The starting design is a nanobody against a bacterial SCP2 domain-containing protein. Structures and outcomes here are computed, so every effect on binding is a prediction rather than a measurement.

Target: MKSEAAIQHYFNQYLPGFMGQPLIKNLLSLSATFWIEIVDQGCWSLTIEKGILTKVTQGVQAGAFGFRLDSETFLAVAQNTLSPQKSFFTGKTKISGNFYEALRTATALEEFFQRYPYPETTMEG

Starting nanobody: EVQLVESGGGLVQAGGFLRLSCELRGSTISSYDMAWFRQAPGKEREFVAGMNRGGTPSEFVKGRFTISRDNAKSTVYLQMSSLKPEDTAIYFCARIERVEDDGGFFVLLYWGRGTQVTVSS

In silico complex, binder last:
């Protein structure tokens, strides 16, 4: 339950709070549209243009690459306790679509998660 | 059995260049998606560049690092230029296997032993 509320808050409130702002300097060259599916929670599509978050919407973006993972894995990534790349290589995150574009995008986003770790952690326990 | 043998690392001054090589033994290199990763002290391994089976590159360190392949020599290369002290790391070659699953895939990586690159200021 707390993980479910944290996921909904992240995508509906926390992440949209960065709209229109440069996320980090290393993302200035990143332009991508991709989706994130959290098992049993929902799917959100993100658009980044030259390092700026310009869109966060519900649903899968047709033709875009995406990531599929559970709430615990996503929260660990968002809180900077698990790197996005490690989540791929330990089997915690599935990839849909172009692998190298997904990996490049996730690698670029690592600095965002390090700079802006999600502060509303809820440990199940 | 399939093996990855990296070479070409060493000590280089900032602003310099190196070419790393990764020879695939025991199979045909164009049958695999290939990648270079690096690991700086105290950090996790991170992606540097990759090349799919079709020869299409994907490079994270744009303008400084270039991946290429020579199928006849069963070798993938990483050409590094304008090197900086922060590029100091062990560089690992990897071959990538995709494990298809319903609605996506996981990846498995098969690593070489790595080659040290040290960039002095």

Residues are numbered sequentially along each chain, not by an antibody scheme. The binder's framework residues Phe37, Phe47 and Phe60 lie against the target's helices, while its Met34 and Met51 make backbone hydrogen bonds to target Tyr100. In CDR3, Ile96, Val107 and Leu109 cover an aromatic patch formed by target Phe89, Phe99 and Tyr100. Binder Phe105 pairs backbone to backbone with target Ile95, and binder Asp101 forms a salt bridge with target Lys94. Each variant is compared with the template, the best design so far.

## Met51→Tyr

The binder bearing Met51→Tyr is predicted to stick to the target worse than the template. In CDR2, Met51 makes a backbone hydrogen bond to target Tyr100, which the tyrosine only grazes. Binder Asn52 moves against Tyr100, suggesting that the ring disturbs how the loop sits.

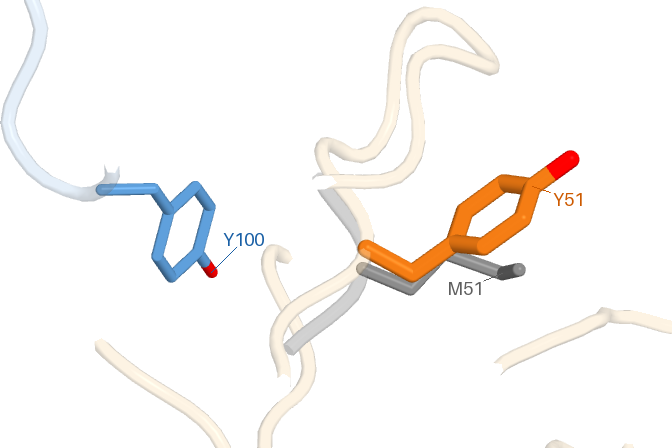
Met51→Tyr beside target Tyr100, with the old side chain gray, the new one orange and the target blue. In every panel, a dashed line is a polar contact in that particular model; only those that persist from model to model count as bonds in the text.

## Leu108→Lys

Under Leu108→Lys, predicted binding is better, and this variant becomes the template. Neither side chain at this CDR3 position holds a steady target contact, so the benefit is probably indirect. Binder Glu44 gains a salt bridge with target Lys86 and binder Phe60 reaches target Leu103, while the Met51 hydrogen bond is lost.

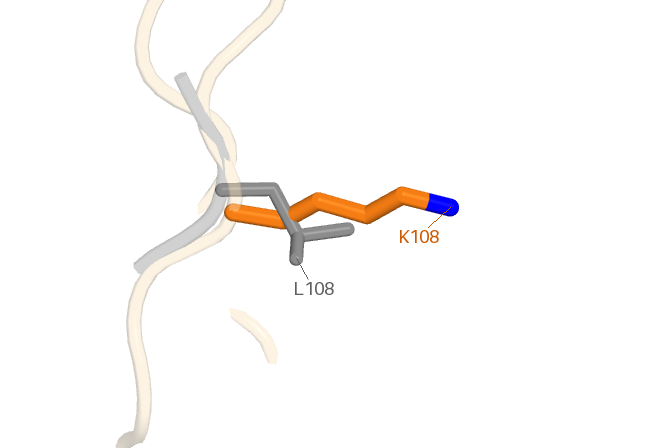
Leu108→Lys, with no target residue close enough to draw.

## Phe106→Tyr

The binder with Phe106→Tyr is a weaker predicted hit than the template. Both rings at this CDR3 position rest against target Gly91, Thr93 and Lys94, so the contacts do not explain the drop. The added hydroxyl may shed water without finding a partner.

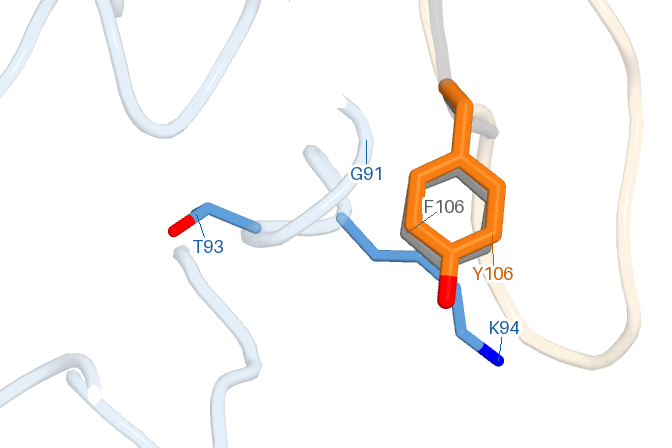
Phe106→Tyr with target Gly91, Thr93 and Lys94.

## Phe106→Trp

The binder bearing Phe106→Trp is expected to hold about as well as the template, which stays. Tryptophan keeps target Gly91 and Lys94 and trades Thr93 for Phe89 and Thr90. The binder's Glu44 salt bridge goes and its Met51 hydrogen bond returns, so gains and losses may cancel.

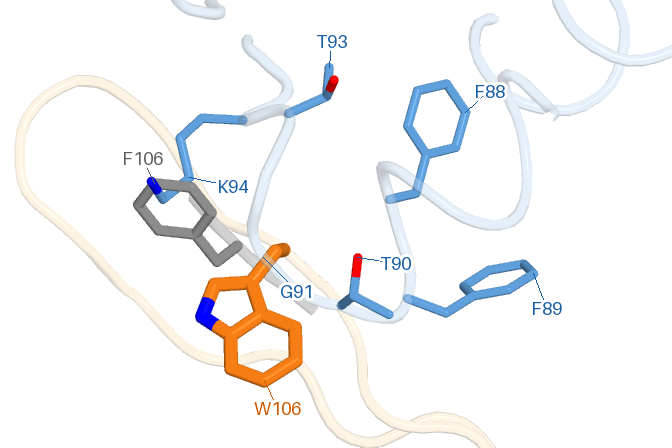
Phe106→Trp with target Phe88, Phe89, Thr90, Gly91, Thr93 and Lys94.

## Phe105→Pro

Under Phe105→Pro, modelled binding is essentially unaffected, and the template stays. Proline, which has no backbone NH, loses this CDR3 position's pairing with target Ile95 and its contact with Phe99, and only brushes Ile95 and Ser96. Binder Phe37 now reaches target Phe99 and binder Phe106 reaches target Arg68, which may compensate.

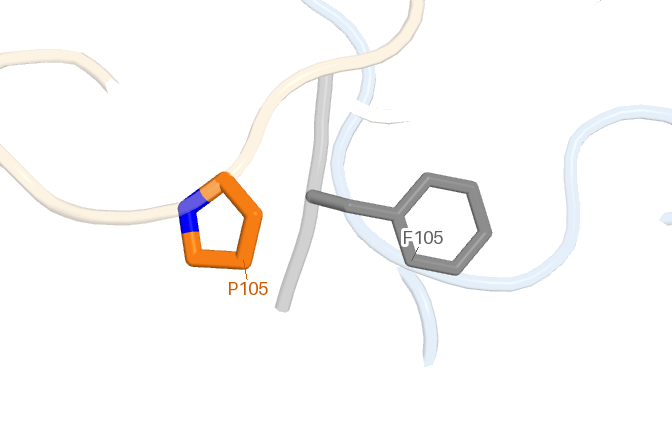
Phe105→Pro, with the old binder laid onto the new pose and no target residue close enough to draw.

## Gly50→Asp

The binder with Gly50→Asp is a far weaker predicted hit, with no reliable placement on the target. Gly50 in CDR2 lies just within reach of target Tyr100. Aspartate probably forces bulk and charge into a tight space beside that ring.

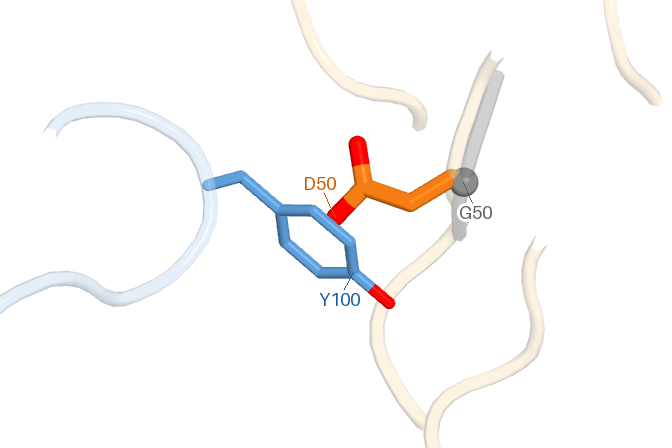
Gly50→Asp near target Tyr100, with the variant laid onto the earlier design's pose.

## Phe106→Gly

The binder bearing Phe106→Gly is predicted to hold less well than the template. The ring's contacts with target Gly91, Thr93 and Lys94 shrink to a faint touch on Lys94, and binder Glu44 ends up near the like-charged target Glu110. Lost packing and a floppier loop are plausible causes.

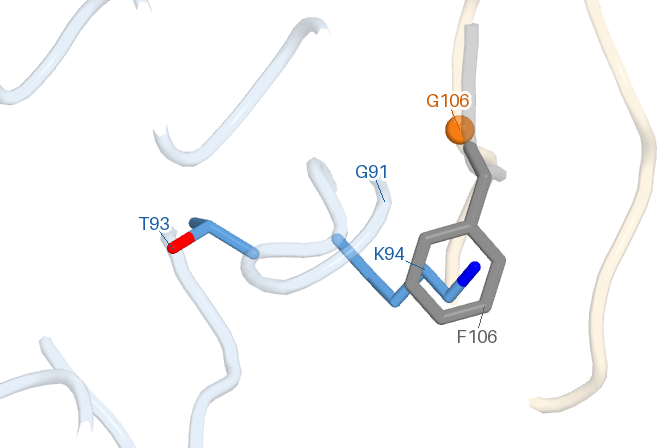
Phe106→Gly with target Gly91, Thr93 and Lys94.

## Phe105→Arg

Under Phe105→Arg, computed binding is better, and this variant becomes the template. Position 105 gives up target Ile95 and Phe99 for a backbone hydrogen bond to Ser96, and the pose shifts. Binder Val107 now pairs with Ile95, binder Phe106 lies along that strand and against target Arg68, and binder Phe37 gains target Phe99 and Leu103. Arginine makes no salt bridge, so the benefit probably comes from the new fit.

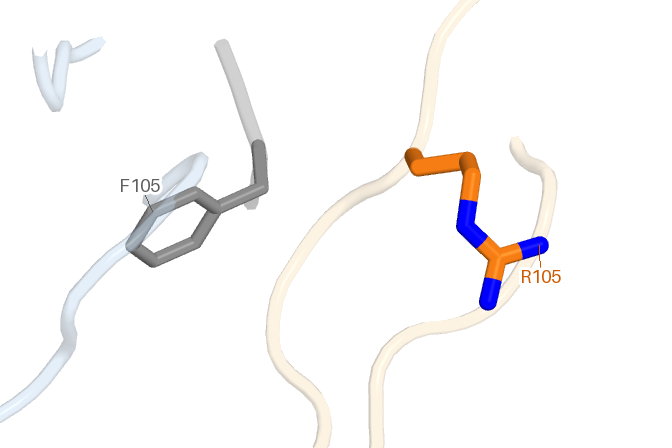
Phe105→Arg, with the old binder laid onto the new pose and no target residue close enough to draw.

## Val107→Tyr

The binder with Val107→Tyr is a far weaker predicted hit. Tyrosine keeps valine's side-chain contacts with target Ile95 and Phe99, adds Phe88 and hydrogen-bonds to the Gly97 backbone, but the backbone pairing with Ile95 is lost. Binder Asp101 no longer rests on target Lys94, and binder Asp102 loses its backbone hydrogen bond to target Arg68. The large ring seems to pry CDR3 off the strand.

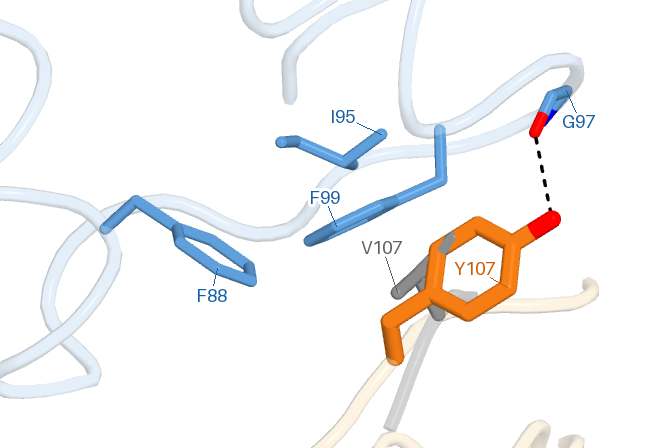
Val107→Tyr with target Phe88, Ile95, Gly97 and Phe99.

## Ser58→Ala

The binder bearing Ser58→Ala is expected to stick about as well as the template, which stays. Either side chain at this CDR2 position touches target Tyr100, though binder Phe37 loses target Leu103. The serine hydroxyl appears dispensable.

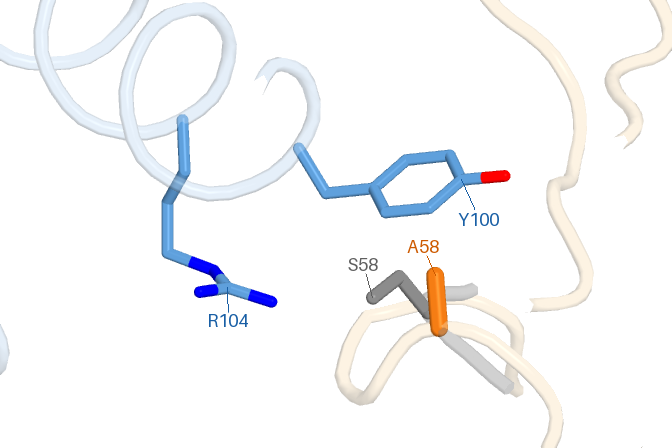
Ser58→Ala with target Tyr100 and Arg104.

## Phe106→Leu

Under Phe106→Leu, predicted binding is much worse, and the model finds no dependable pose. In this template, Phe106 spans target Arg68, Lys94, Ile95 and Ser96. Leucine is hydrophobic too, but probably lacks the flat face needed to lie across the strand and its long basic side chains.

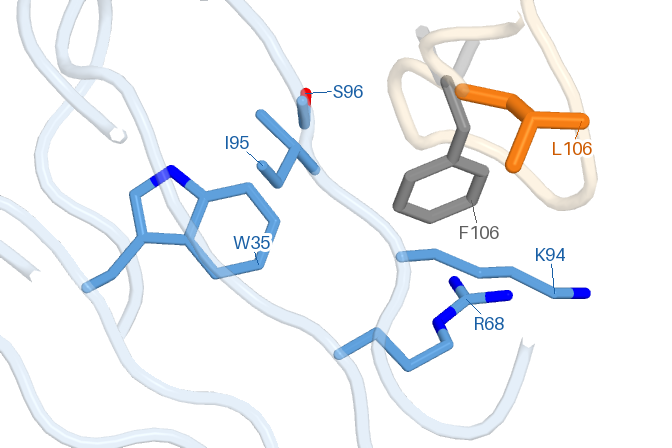
Phe106→Leu, laid onto the earlier design's pose, with target Trp35, Arg68, Lys94, Ile95 and Ser96.

## Arg98→Gln

The binder with Arg98→Gln is a stronger predicted hit and becomes the template. Both side chains at this CDR3 position hydrogen-bond to the backbone of target Gly97, so the contacts leave the gain unexplained. A shorter, neutral donor may make the same bond at less cost.

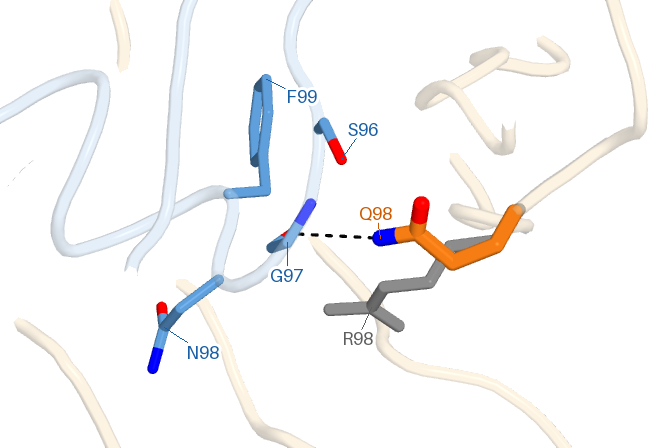
Arg98→Gln with target Ser96, Gly97, Asn98 and Phe99.

## Leu109→Tyr

The binder bearing Leu109→Tyr is predicted to stick far worse than the template. In CDR3, leucine sits against target Phe88 and Phe99, whereas tyrosine meets Phe89 and Phe99. Binder Phe37, Ile96 and Asp101 lose their packing against target Leu103, Tyr100 and Lys94 respectively. Despite new contacts elsewhere, the ring seems too big for this hydrophobic cluster.

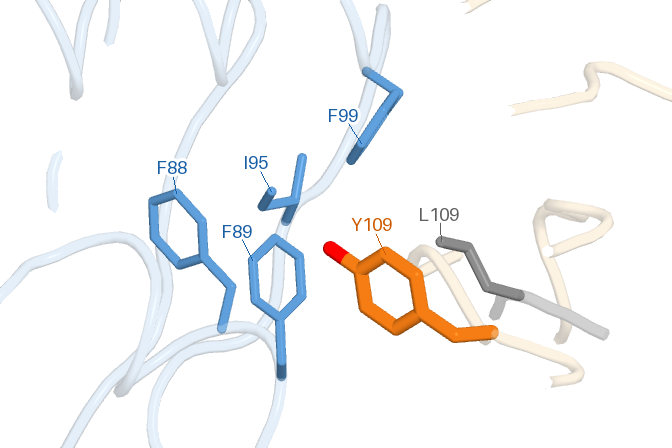
Leu109→Tyr with target Phe88, Phe89, Ile95 and Phe99.

## Ser58→Tyr

Under Ser58→Tyr, modelled binding is about the same, and the template stays. Tyrosine keeps target Tyr100 and adds Phe99, but drops the hydrogen bond serine makes to target Arg104 in this template. Binder Asp102 gains a salt bridge with target Lys94, while binder Met34 and Phe47 lose Tyr100. The exchange appears roughly even.

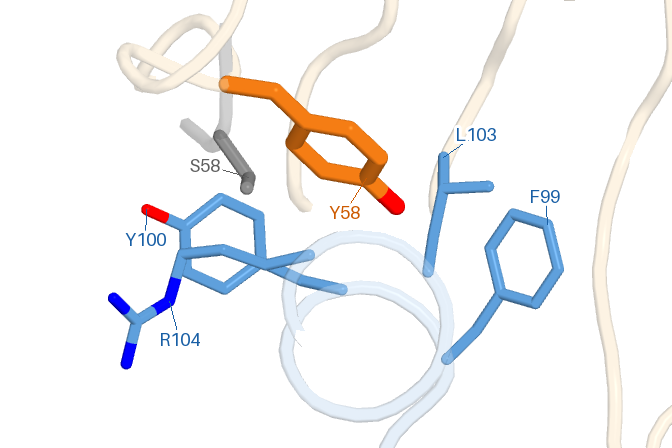
Ser58→Tyr with target Phe99, Tyr100, Leu103 and Arg104.

## Asp33→Ser

The binder with Asp33→Ser is a weaker predicted hit than the template. Both residues at this CDR1 position touch target Tyr100, and the only loss is a hydrogen bond from binder Glu44 to target Ser83. The local contacts do not account for the result.

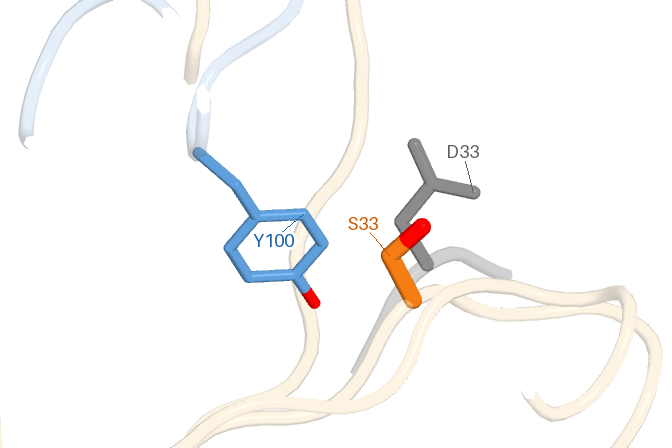
Asp33→Ser with target Tyr100.

## The final design and what the target wants

The best design carries Leu108→Lys, Phe105→Arg and Arg98→Gln. It is predicted to bind far better than the start, with a confidently modelled interface.

Final nanobody: EVQLVESGGGLVQAGGFLRLSCELRGSTISSYDMAWFRQAPGKEREFVAGMNRGGTPSEFVKGRFTISRDNAKSTVYLQMSSLKPEDTAIYFCARIEQVEDDGGRFVKLYWGRGTQVTVSS

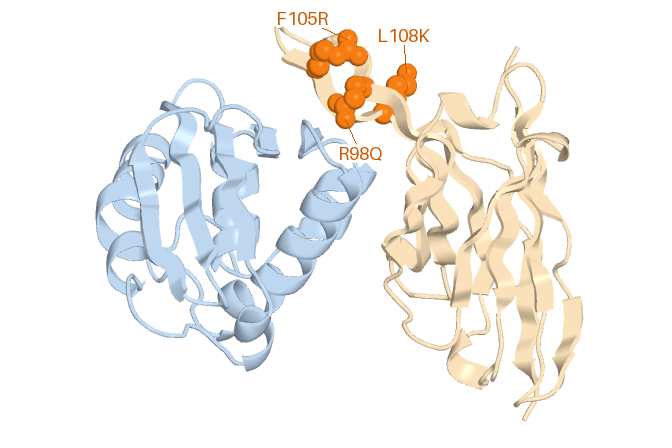
The final complex, with the target pale blue, the binder pale orange and the side chains that differ from the start as orange spheres.

The predictions favor a binder that covers the target's helical patch of Phe88, Phe89, Phe99, Tyr100 and Leu103 with closely fitting hydrophobic side chains. Binder Phe37, Phe47, Phe60, Ile96 and Trp111 contribute, though they remain unvaried here. Positions 107 and 109 suit the aliphatic valine and leucine, and tyrosine is costly at both. Around target Tyr100, the predictions favor keeping binder Asp33, Gly50 and Met51, while position 58 accepts serine, alanine or tyrosine.

Along the target's Lys94–Ser96 strand, they favor backbone pairing through binder Val107 and an aromatic ring without a hydroxyl at 106. Phenylalanine works there, as does tryptophan in the earlier pose. Binder Asp101 and Asp102 meet target Lys94 and Arg68 with opposite charges, and neutral Gln98 bonds to the target Gly97 backbone. Arg105 and Lys108 are preferred to the original hydrophobic residues, apparently for indirect reasons.

The changes to avoid are added bulk at 107 or 109, aspartate at 50, tyrosine at 51, serine at 33, and leucine, glycine or tyrosine at 106.